# Antibody mutations against transcription elongation factor GreA

The surface this antibody Fv covers on transcription elongation factor GreA, from Candidatus Uhrbacteria, has two main parts. One is a hairpin, with acidic residues on one strand and a proline and a serine in its turn. The other is a neighbouring helical patch that presents a proline and a leucine. Every structure and binding effect described here is a computational prediction, not a measurement.

Target sequence: MATYLSAEAFEQMKIELEHRKKIIRREISEKILHAKEMGDLSENFEYQTAKEEQSLNETRIMEIESILYDVVLVKNSQGASRIALGTTFIVETEGKKKTYSLVGSNEANPLEGKISNESPIGIAFLDKKKGDKVEFEAPSGVIKYTILDIF

Starting design: VH: QVQLQQSGPRLVRPSQTLSLTCAISGDSITSKAVAWSWIRQSPSRGLEWLGRTFYVRSWKDDYAVSVKSRITVNPDTSRNQFTLQLNSVTPEDTALYYCAREDTNKDDGSNYIAYWGQGTLVTVSS VL: QSALTQPASVSGSPGQSITISCTGTSSDVGGSDGISWYQQHPDKAPKVLLYEVSKRASGVSSRFSGSKSGNTASLTISGLQAEDQADYHCSSGDHLTPPVFGGGTKLTVL

Folding the sequences together gives this model.
């Protein structure tokens, strides 16, 4: 069954998933290793506590992965959203659709459609809403965009 | 044939302004679908894009966040050249500086450095 | 800094083929075919070899070829020659955004 999330909730789940996989998983493994060095695992409170933490973390990872596998993005119920830091949006230009995300400068990656909110093109999209038309002057010429959807 | 010829001082004192000039031959500074940029190279940071100027309907500028508060790239259409000004330099600005022409094409989405100047090693030291 | 990742060095013998990788980060939305490669000999300015992943610049030998798979671009040099010993830089950018550079790869011809 599909899970319906706002774009903001989707991004927060992705952030939580990465943190649990890259940080928390390693921290728990280190606790387990330390507890094993103390012997007699059947009566080792630190070992049992660390194993419980591991079980909870892995269960949550599986839950998030299941949700993200079947996710459908939905809009805010309050009507038109505006583009802001952390927003994912779809534009049309010259008959083609493109997906961008407005991110901080340390996360910008043009190859992946992650546009800095401090860049000229990021500033051009800031505060725009669905249906807005945006012109952007790039070395290649004037590029015209229409905002199709905001998540 | 497009050529980019650099000029400017090679030694600049801390807190002063680094100023370099790039003369363009074989092309016009107002050519379409290009940008005129400055790139520097140091052992610690490798190649680092600094900023550019370009002409569409008017002159536009883009600057790297790391230097945005200190950099200006100025076109000079009467001399067919462009300049770099980097204010308040420190020894960390010691690098080999290149001017360049970026070629862009919206149809295939490309942006690459088609032409490079010869390079100017600028040392920032007391 | 979300730079492109290249191996610091690679080596090969004359006549061999070598490949230099250039890897972007993340698997998020969007993408670009604006990958370019530059050759830089000691004390010289970089020179464009390839742009748009695989298109050779004017005068560049067909021994140089490029490809992209996922978020990794590759430069392949076949028939390695002594004069190929140089630094190689990858770059990514599109018509809307300025280029970013990889850390560079030193190629040694043995």
């Amino acid at each position: 069954m599909a899970t319906y999330l706002s774009a903001e909730a989707f991004e927060q789940m992705k952030i939580e998933l990465e943190h649990r996989k890259k940080i928390i998983r390693r921290e728990i493994s280190e606790k387990i290793l330390h507890a094993k060095e103390m012997g007699d695992l059947s009566e080792n409170f630190e070992y049992q506590t660390a194993k419980e933490e591991q079980s909870l973390n892995e269960t949550r990872i599986m839950e998030i992965e299941s949700i993200l596998y079947d996710v459908v993005l939905v809009k805010n119920s309050q009507g038109a959203s505006r583009i802001a830091l952390g927003t994912t949006f779809i534009v049309e230009t010259e008959g083609k659709k493109k997906t961008y995300s407005l991110v901080g400068s340390n996360e910008a990656n043009p190859l992946e459609g992650k546009i800095s909110n401090e860049s000229p093109i990021g500033i051009a999209f800031l505060d725009k809403k669905k249906g807005d038309k945006v012109e952007f002057e790039a070395p290649s010429g004037v590029i015209k965009y229409t905002i199709l959807d905001i998540f | 044939q497009v050529q980019l010829q650099q000029s400017g001082p090679r030694l600049v004192r801390p807190s002063q302004t680094l100023s370099l000039t790039c003369a363009i031959s074989g092309d016009s500074i107002t050519s379409k679908a290009v940008a005129w940029s400055w790139i520097r190279q140091s052992p610690s940071r490798g190649l680092e894009w600094l900023g550019r100027t370009f002409y569409v309907r008017s002159w536009k500028d883009d600057y790297a966040v790391s230097v945005k508060s200190r950099i200006t790239v100025n076109p000079d259409t009467s001399r067919n050249q462009f300049t770099l000004q980097l204010n308040s330099v420190t020894p960390e600005d010691t690098a080999l500086y290149y001017c360049a022409r970026e070629d862009t094409n919206k149809d295939d989405g490309s942006n690459y450095i088609a032409y490079w100047g010869q390079g100017t090693l600028v040392t920032v030291s007391s | 800094q979300s730079a492109l990742t290249q191996p610091a060095s690679v080596s090969g013998s004359p006549g061999q083929s070598i490949t230099i990788s250039c890897t972007g980060t993340s698997s998020d939305v969007g993408g670009s075919d604006g990958i370019s490669w530059y050759q830089q000999h000691p004390d010289k300015a970089p020179k464009v070899l390839l742009y748009e992943v695989s298109k050779r610049a004017s005068g560049v030998s067909s021994r140089f070829s490029g490809s992209k798979s996922g978020n990794t671009a590759s430069l392949t040099i076949s028939g390695l020659q002594a004069e190929d010993q140089a630094d190689y830089h990858c770059s990514s950018g599109d018509h809307l955004t300025p280029p970013v550079f990889g850390g560079g790869t030193k190629l040694t011809v043995l």

Numbering is sequential along each chain. Binder residues are always marked heavy or light, and unmarked residues belong to the target.

At the start, heavy F54 lies against E137, A138 and P139 of the hairpin, while heavy R57 and heavy K60 form salt bridges to its acidic strand. Light H95 hydrogen-bonds to S140, light L96 rests on I121 and F136, and CDR-L1 meets L111 on the helical patch. Each mutant is made from and compared with the parent sequence, meaning the best design so far.

## Heavy V56I

Heavy V56I is predicted to be harmful. The CDR-H2 valine sits against G141, just past the hairpin turn. Isoleucine's extra carbon may crowd this close approach, but the mutant has no reliable pose to confirm that.

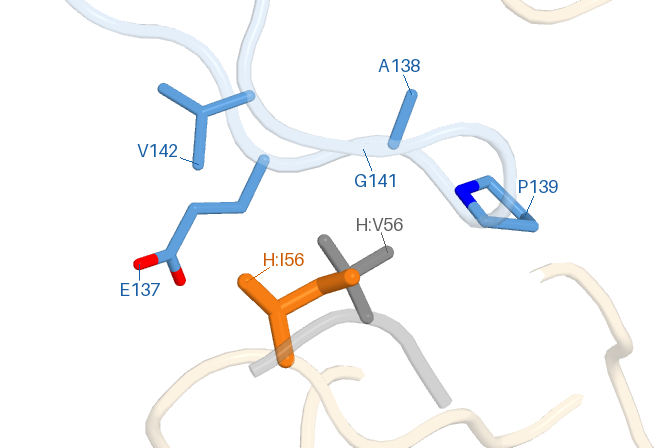
Heavy V56I beside E137 to P139, G141 and V142, with the old side chain gray, the new one orange and target residues blue. Throughout, dashed lines are the polar contacts of just the one model drawn; the discussion ignores those that don't recur across predictions.

## Light G30D + light D94Y

Light G30D + light D94Y is predicted to be harmful. The original residues only graze L111 and P110, respectively, and the mutant cannot be placed with confidence. Lost glycine flexibility in CDR-L1 or added bulk in CDR-L3 could be responsible.

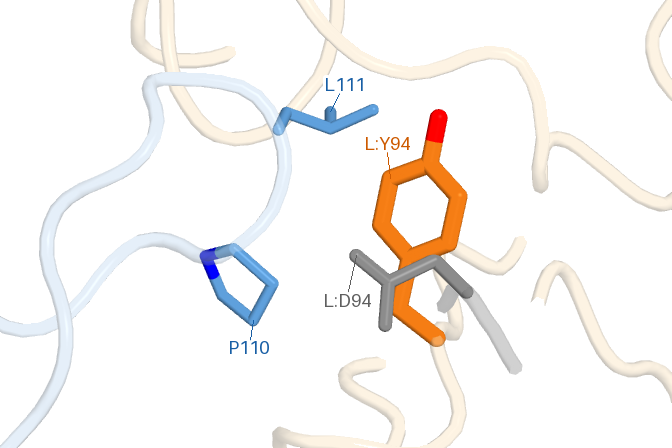
Light D94Y near P110 and L111, laid onto the parent's pose.

## Heavy F54V + light G31W

The prediction for heavy F54V + light G31W is that it is very harmful. In the parent, heavy F54 covers E137 to P139, and light G31 makes a backbone hydrogen bond with L111. Valine offers less surface and tryptophan may distort the loop, but no dependable pose emerges and the effects cannot be separated.

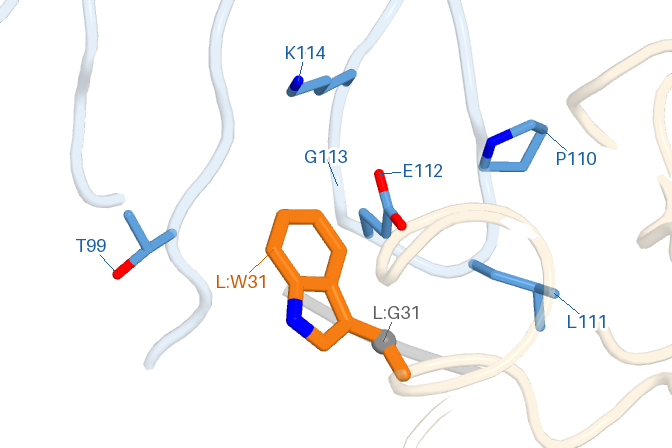
Light G31W near P110 to K114, laid onto the parent's pose.

## Heavy T104Q

Heavy T104Q, in CDR-H3, is predicted to be harmful. Threonine touches S140 and hydrogen-bonds to its backbone. The longer glutamine may overshoot that partner, although the mutant's pose is uncertain.

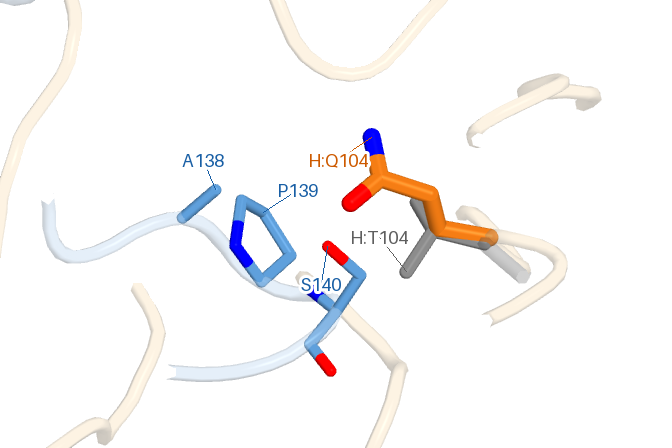
Heavy T104Q near A138, P139 and S140, laid onto the parent's pose.

## Heavy K32R + light H95Y

Together, heavy K32R + light H95Y are predicted to be harmful. Heavy K32 has no stable target contact, whereas light H95 bonds to S140 and leans on I143. Tyrosine may be too large beside the turn, but with paired mutations and no trustworthy pose, that is conjecture.

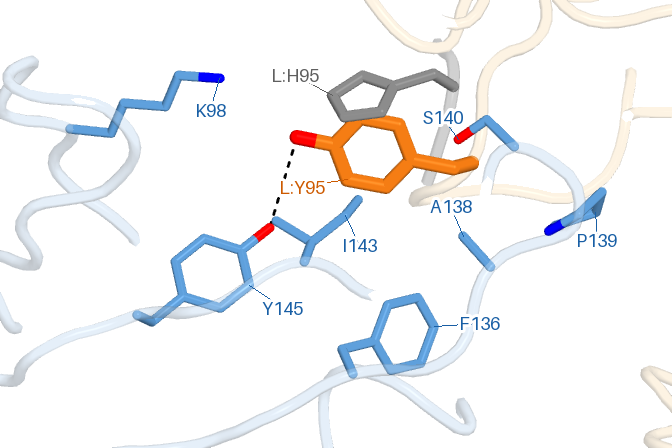
Light H95Y among F136, A138 to S140, I143 and Y145.

## Light D28W + light H95E

Light D28W + light H95E is predicted to be very helpful, and the mutant becomes the parent sequence. Light D28 has no lasting contact, while the tryptophan lies on L111 and E112. Light E95 gives up histidine's contact with I143, settles against A138 and P139, and hydrogen-bonds to both the backbone and side chain of S140. A carboxylate is well suited to accepting bonds from an amide and a hydroxyl at once.

The pose shifts, bringing heavy V65 onto S105 and E118 and taking heavy A35 and heavy R52 off P139. This mutant alone cannot divide the credit between its mutations.

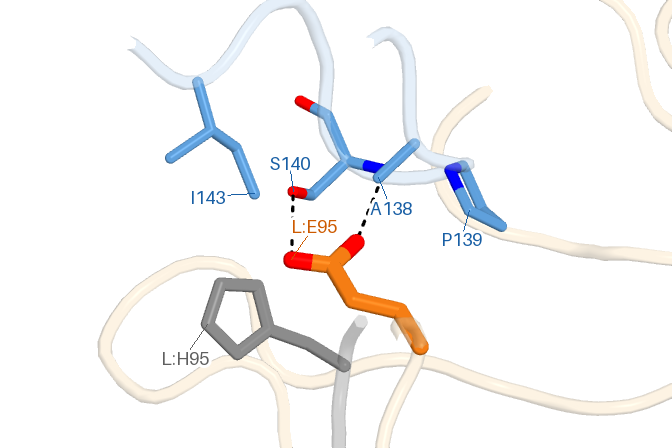
Light H95E beside A138 to S140 and I143, with the old binder laid onto the new pose.

## Light E95S

Light E95S is predicted to be very harmful. Serine still touches P139 and bonds to the S140 side chain, but loses A138 and the bond to the S140 backbone. Glutamate's reach and paired oxygens therefore seem important at the turn.

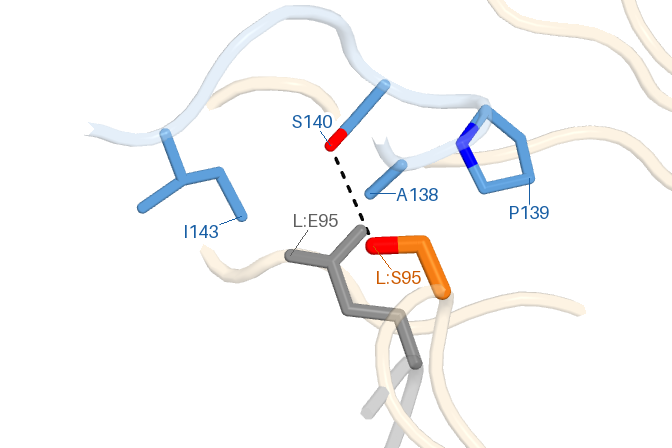
Light E95S beside A138, P139, S140 and I143.

## Light S27H + light S32V

A strongly harmful effect is predicted for light S27H + light S32V. Light position 27 only skims the target with either residue. Light S32, however, sits on P110 and shares a backbone hydrogen bond with it, and valine keeps neither contact. The pose shifts, and light T25 loses a bond to E112. Branched valine may disturb the shape of CDR-L1, though it is not tested alone.

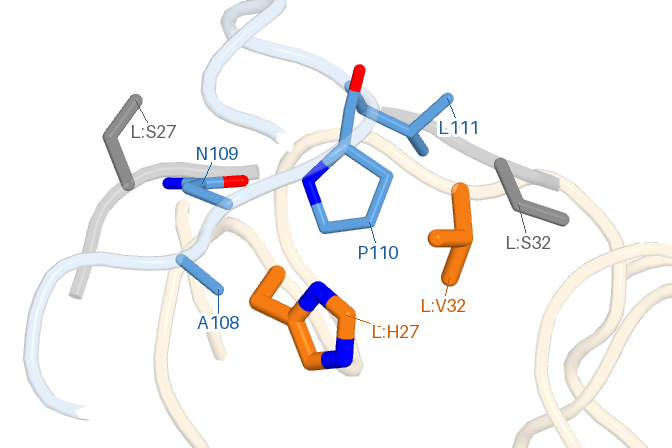
Light S27H + light S32V near A108 to L111, with the old binder laid onto the new pose.

## Light W28D + light L96I

Light W28D + light L96I is predicted to be harmless, with no real gain, so the parent sequence stays. The restored aspartate trades packing on L111 and E112 for a salt bridge to K114. Light I96 keeps I121 and F136 and adds Y100. Either the tryptophan is dispensable or the new contacts offset its loss.

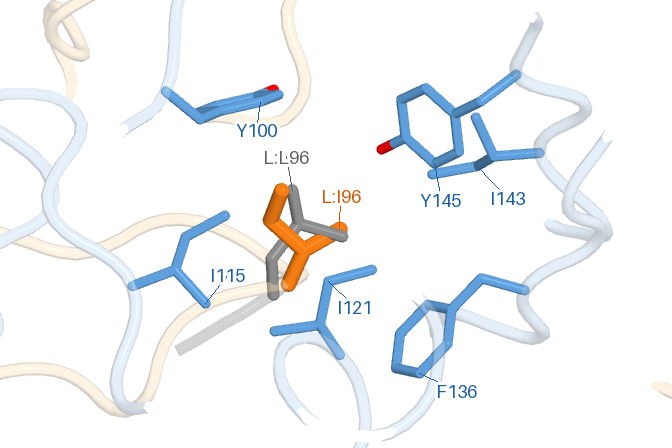
Light L96I among Y100, I115, I121 and F136.

## Heavy D108Y + light V29F

Heavy D108Y + light V29F is predicted to do harm. Neither ring finds much to hold: heavy Y108 grazes K96 as well as the K98 that aspartate brushes, and light F29 just reaches L111 where valine has no firm contact. The pose shifts and contacts with P120, E118 and E112 are lost, which may explain the cost.

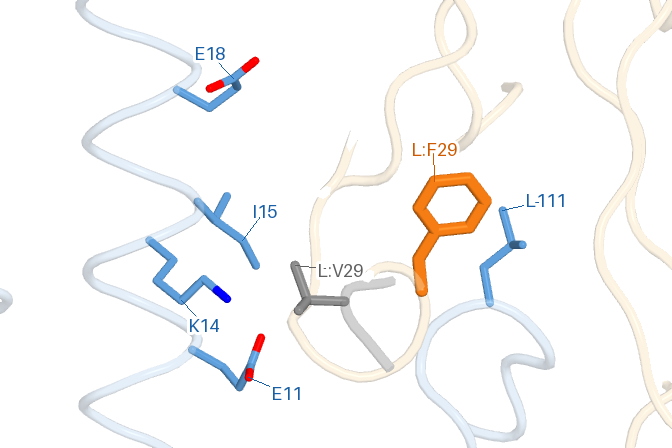
Light V29F near E11, K14, I15, E18 and L111.

## Heavy F54W + light T97S

Heavy F54W + light T97S is predicted to be helpful, and both mutations carry forward. Tryptophan keeps an aromatic face on A138 and P139 and hydrogen-bonds to the E137 backbone, which phenylalanine's ring cannot do. Light T97 rests on I115, whereas serine only brushes I115 and P110. The new bond is a plausible source of the gain, but neither mutation is isolated.

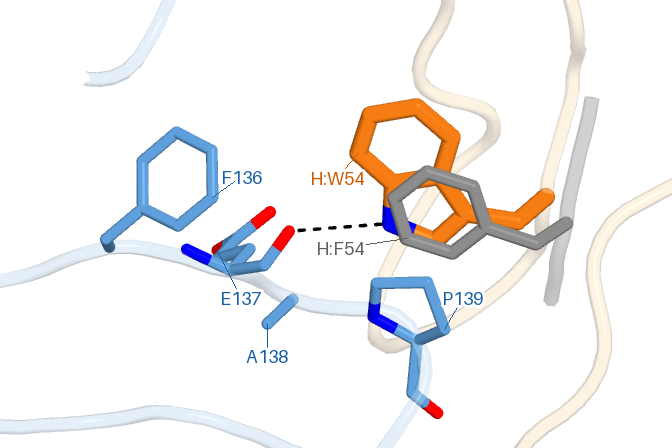
Heavy F54W beside F136, E137, A138 and P139.

## Heavy A33S

Heavy A33S is predicted to be harmless but no improvement, and is not kept. Both residues bond to P139 backbone to backbone, an interaction that probably cares little which small side chain is attached.

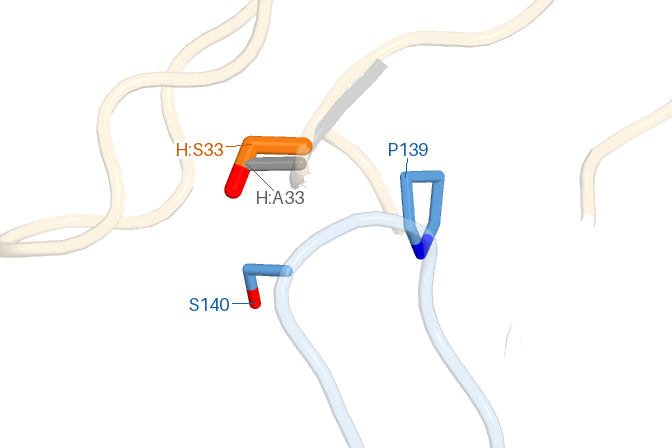
Heavy A33S beside P139 and S140.

## Light I35L

Light I35L is predicted to be helpful and joins the parent sequence. Both isomers touch L111, so the direct contact does not explain the gain. Nearby, light S27 gains a hydrogen bond to E11 and light W28 gains one to E112, suggesting that leucine lets CDR-L1 settle better.

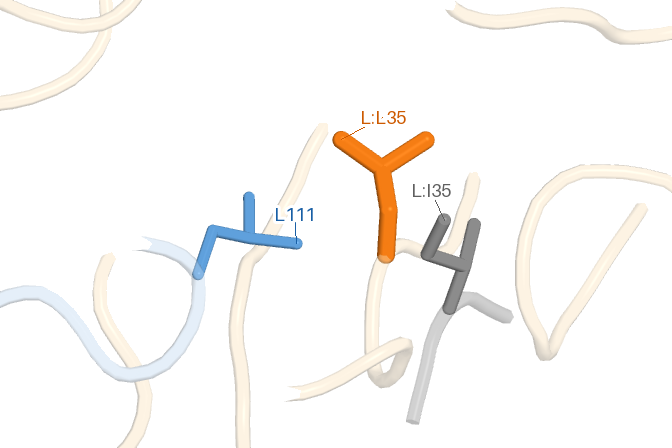
Light I35L beside L111.

## Light E95V

Light E95V is predicted to be severely harmful. Valine keeps only A138, losing P139 and the hydrogen bonds to S140. A small nonpolar side chain apparently cannot replace glutamate's polar hold on the turn.

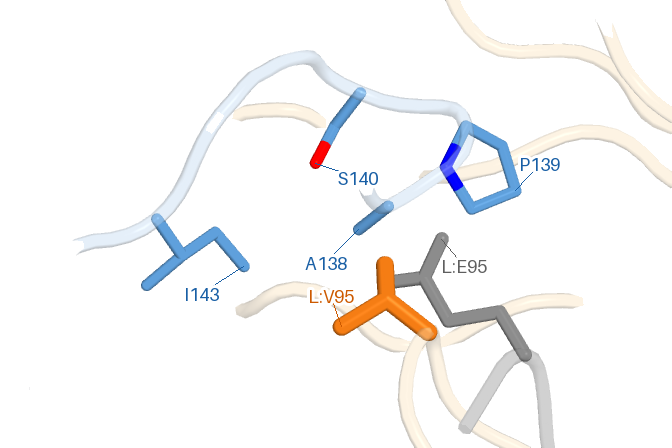
Light E95V beside A138, P139, S140 and I143.

## Heavy D61F + heavy D108Q

Heavy D61F + heavy D108Q is predicted to be neutral, leaving the parent sequence unchanged. Heavy position 61 only skims P120 with either residue, and heavy Q108 loses aspartate's faint contact with K98. Both positions appear peripheral.

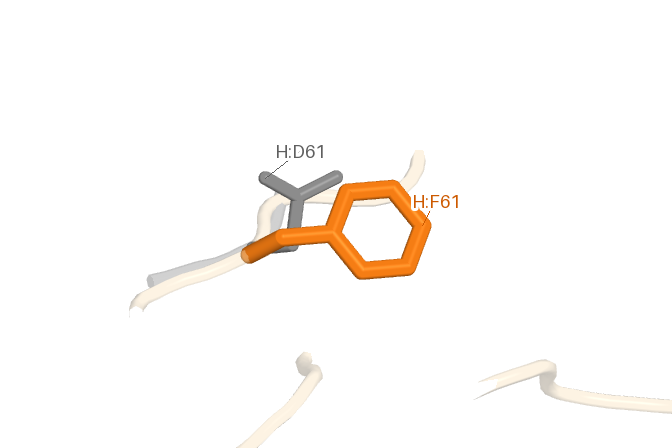
Heavy D61F, with no target residue close enough to draw.

## The resulting design and what GreA favors

The best design carries heavy F54W + light D28W + light I35L + light H95E + light T97S. It is predicted to be far better than the start, with a confidently modelled interface.

Final design: VH: QVQLQQSGPRLVRPSQTLSLTCAISGDSITSKAVAWSWIRQSPSRGLEWLGRTWYVRSWKDDYAVSVKSRITVNPDTSRNQFTLQLNSVTPEDTALYYCAREDTNKDDGSNYIAYWGQGTLVTVSS VL: QSALTQPASVSGSPGQSITISCTGTSSWVGGSDGLSWYQQHPDKAPKVLLYEVSKRASGVSSRFSGSKSGNTASLTISGLQAEDQADYHCSSGDELSPPVFGGGTKLTVL

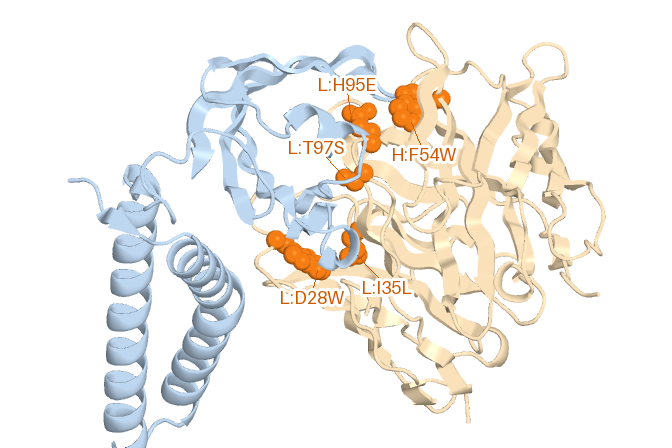
The final complex, with the target pale blue, the binder pale orange and side chains that differ from the start as orange spheres.

At the hairpin, the predictions most clearly favor glutamate at light 95, bonding to the backbone and side chain of S140. They also favor a large aromatic at heavy 54 over A138 and P139, with tryptophan adding a bond to E137, although that evidence comes from paired mutations. Heavy R57 and heavy K60 complement the acidic strand but are untested.

On the helical patch, the favored design has serine at light 32 against P110 and leucine at light 35 against L111. Light 96 places an aliphatic side chain on Y100, I121 and F136, and light 28 appears able to use either packing or a salt bridge.

The predictions argue against serine or valine at light 95 and against enlarging heavy V56 or heavy T104. Less certainly, because those mutations come in pairs, they discourage added bulk from light 29 to light 32, where CDR-L1 engages the target largely through backbone hydrogen bonds.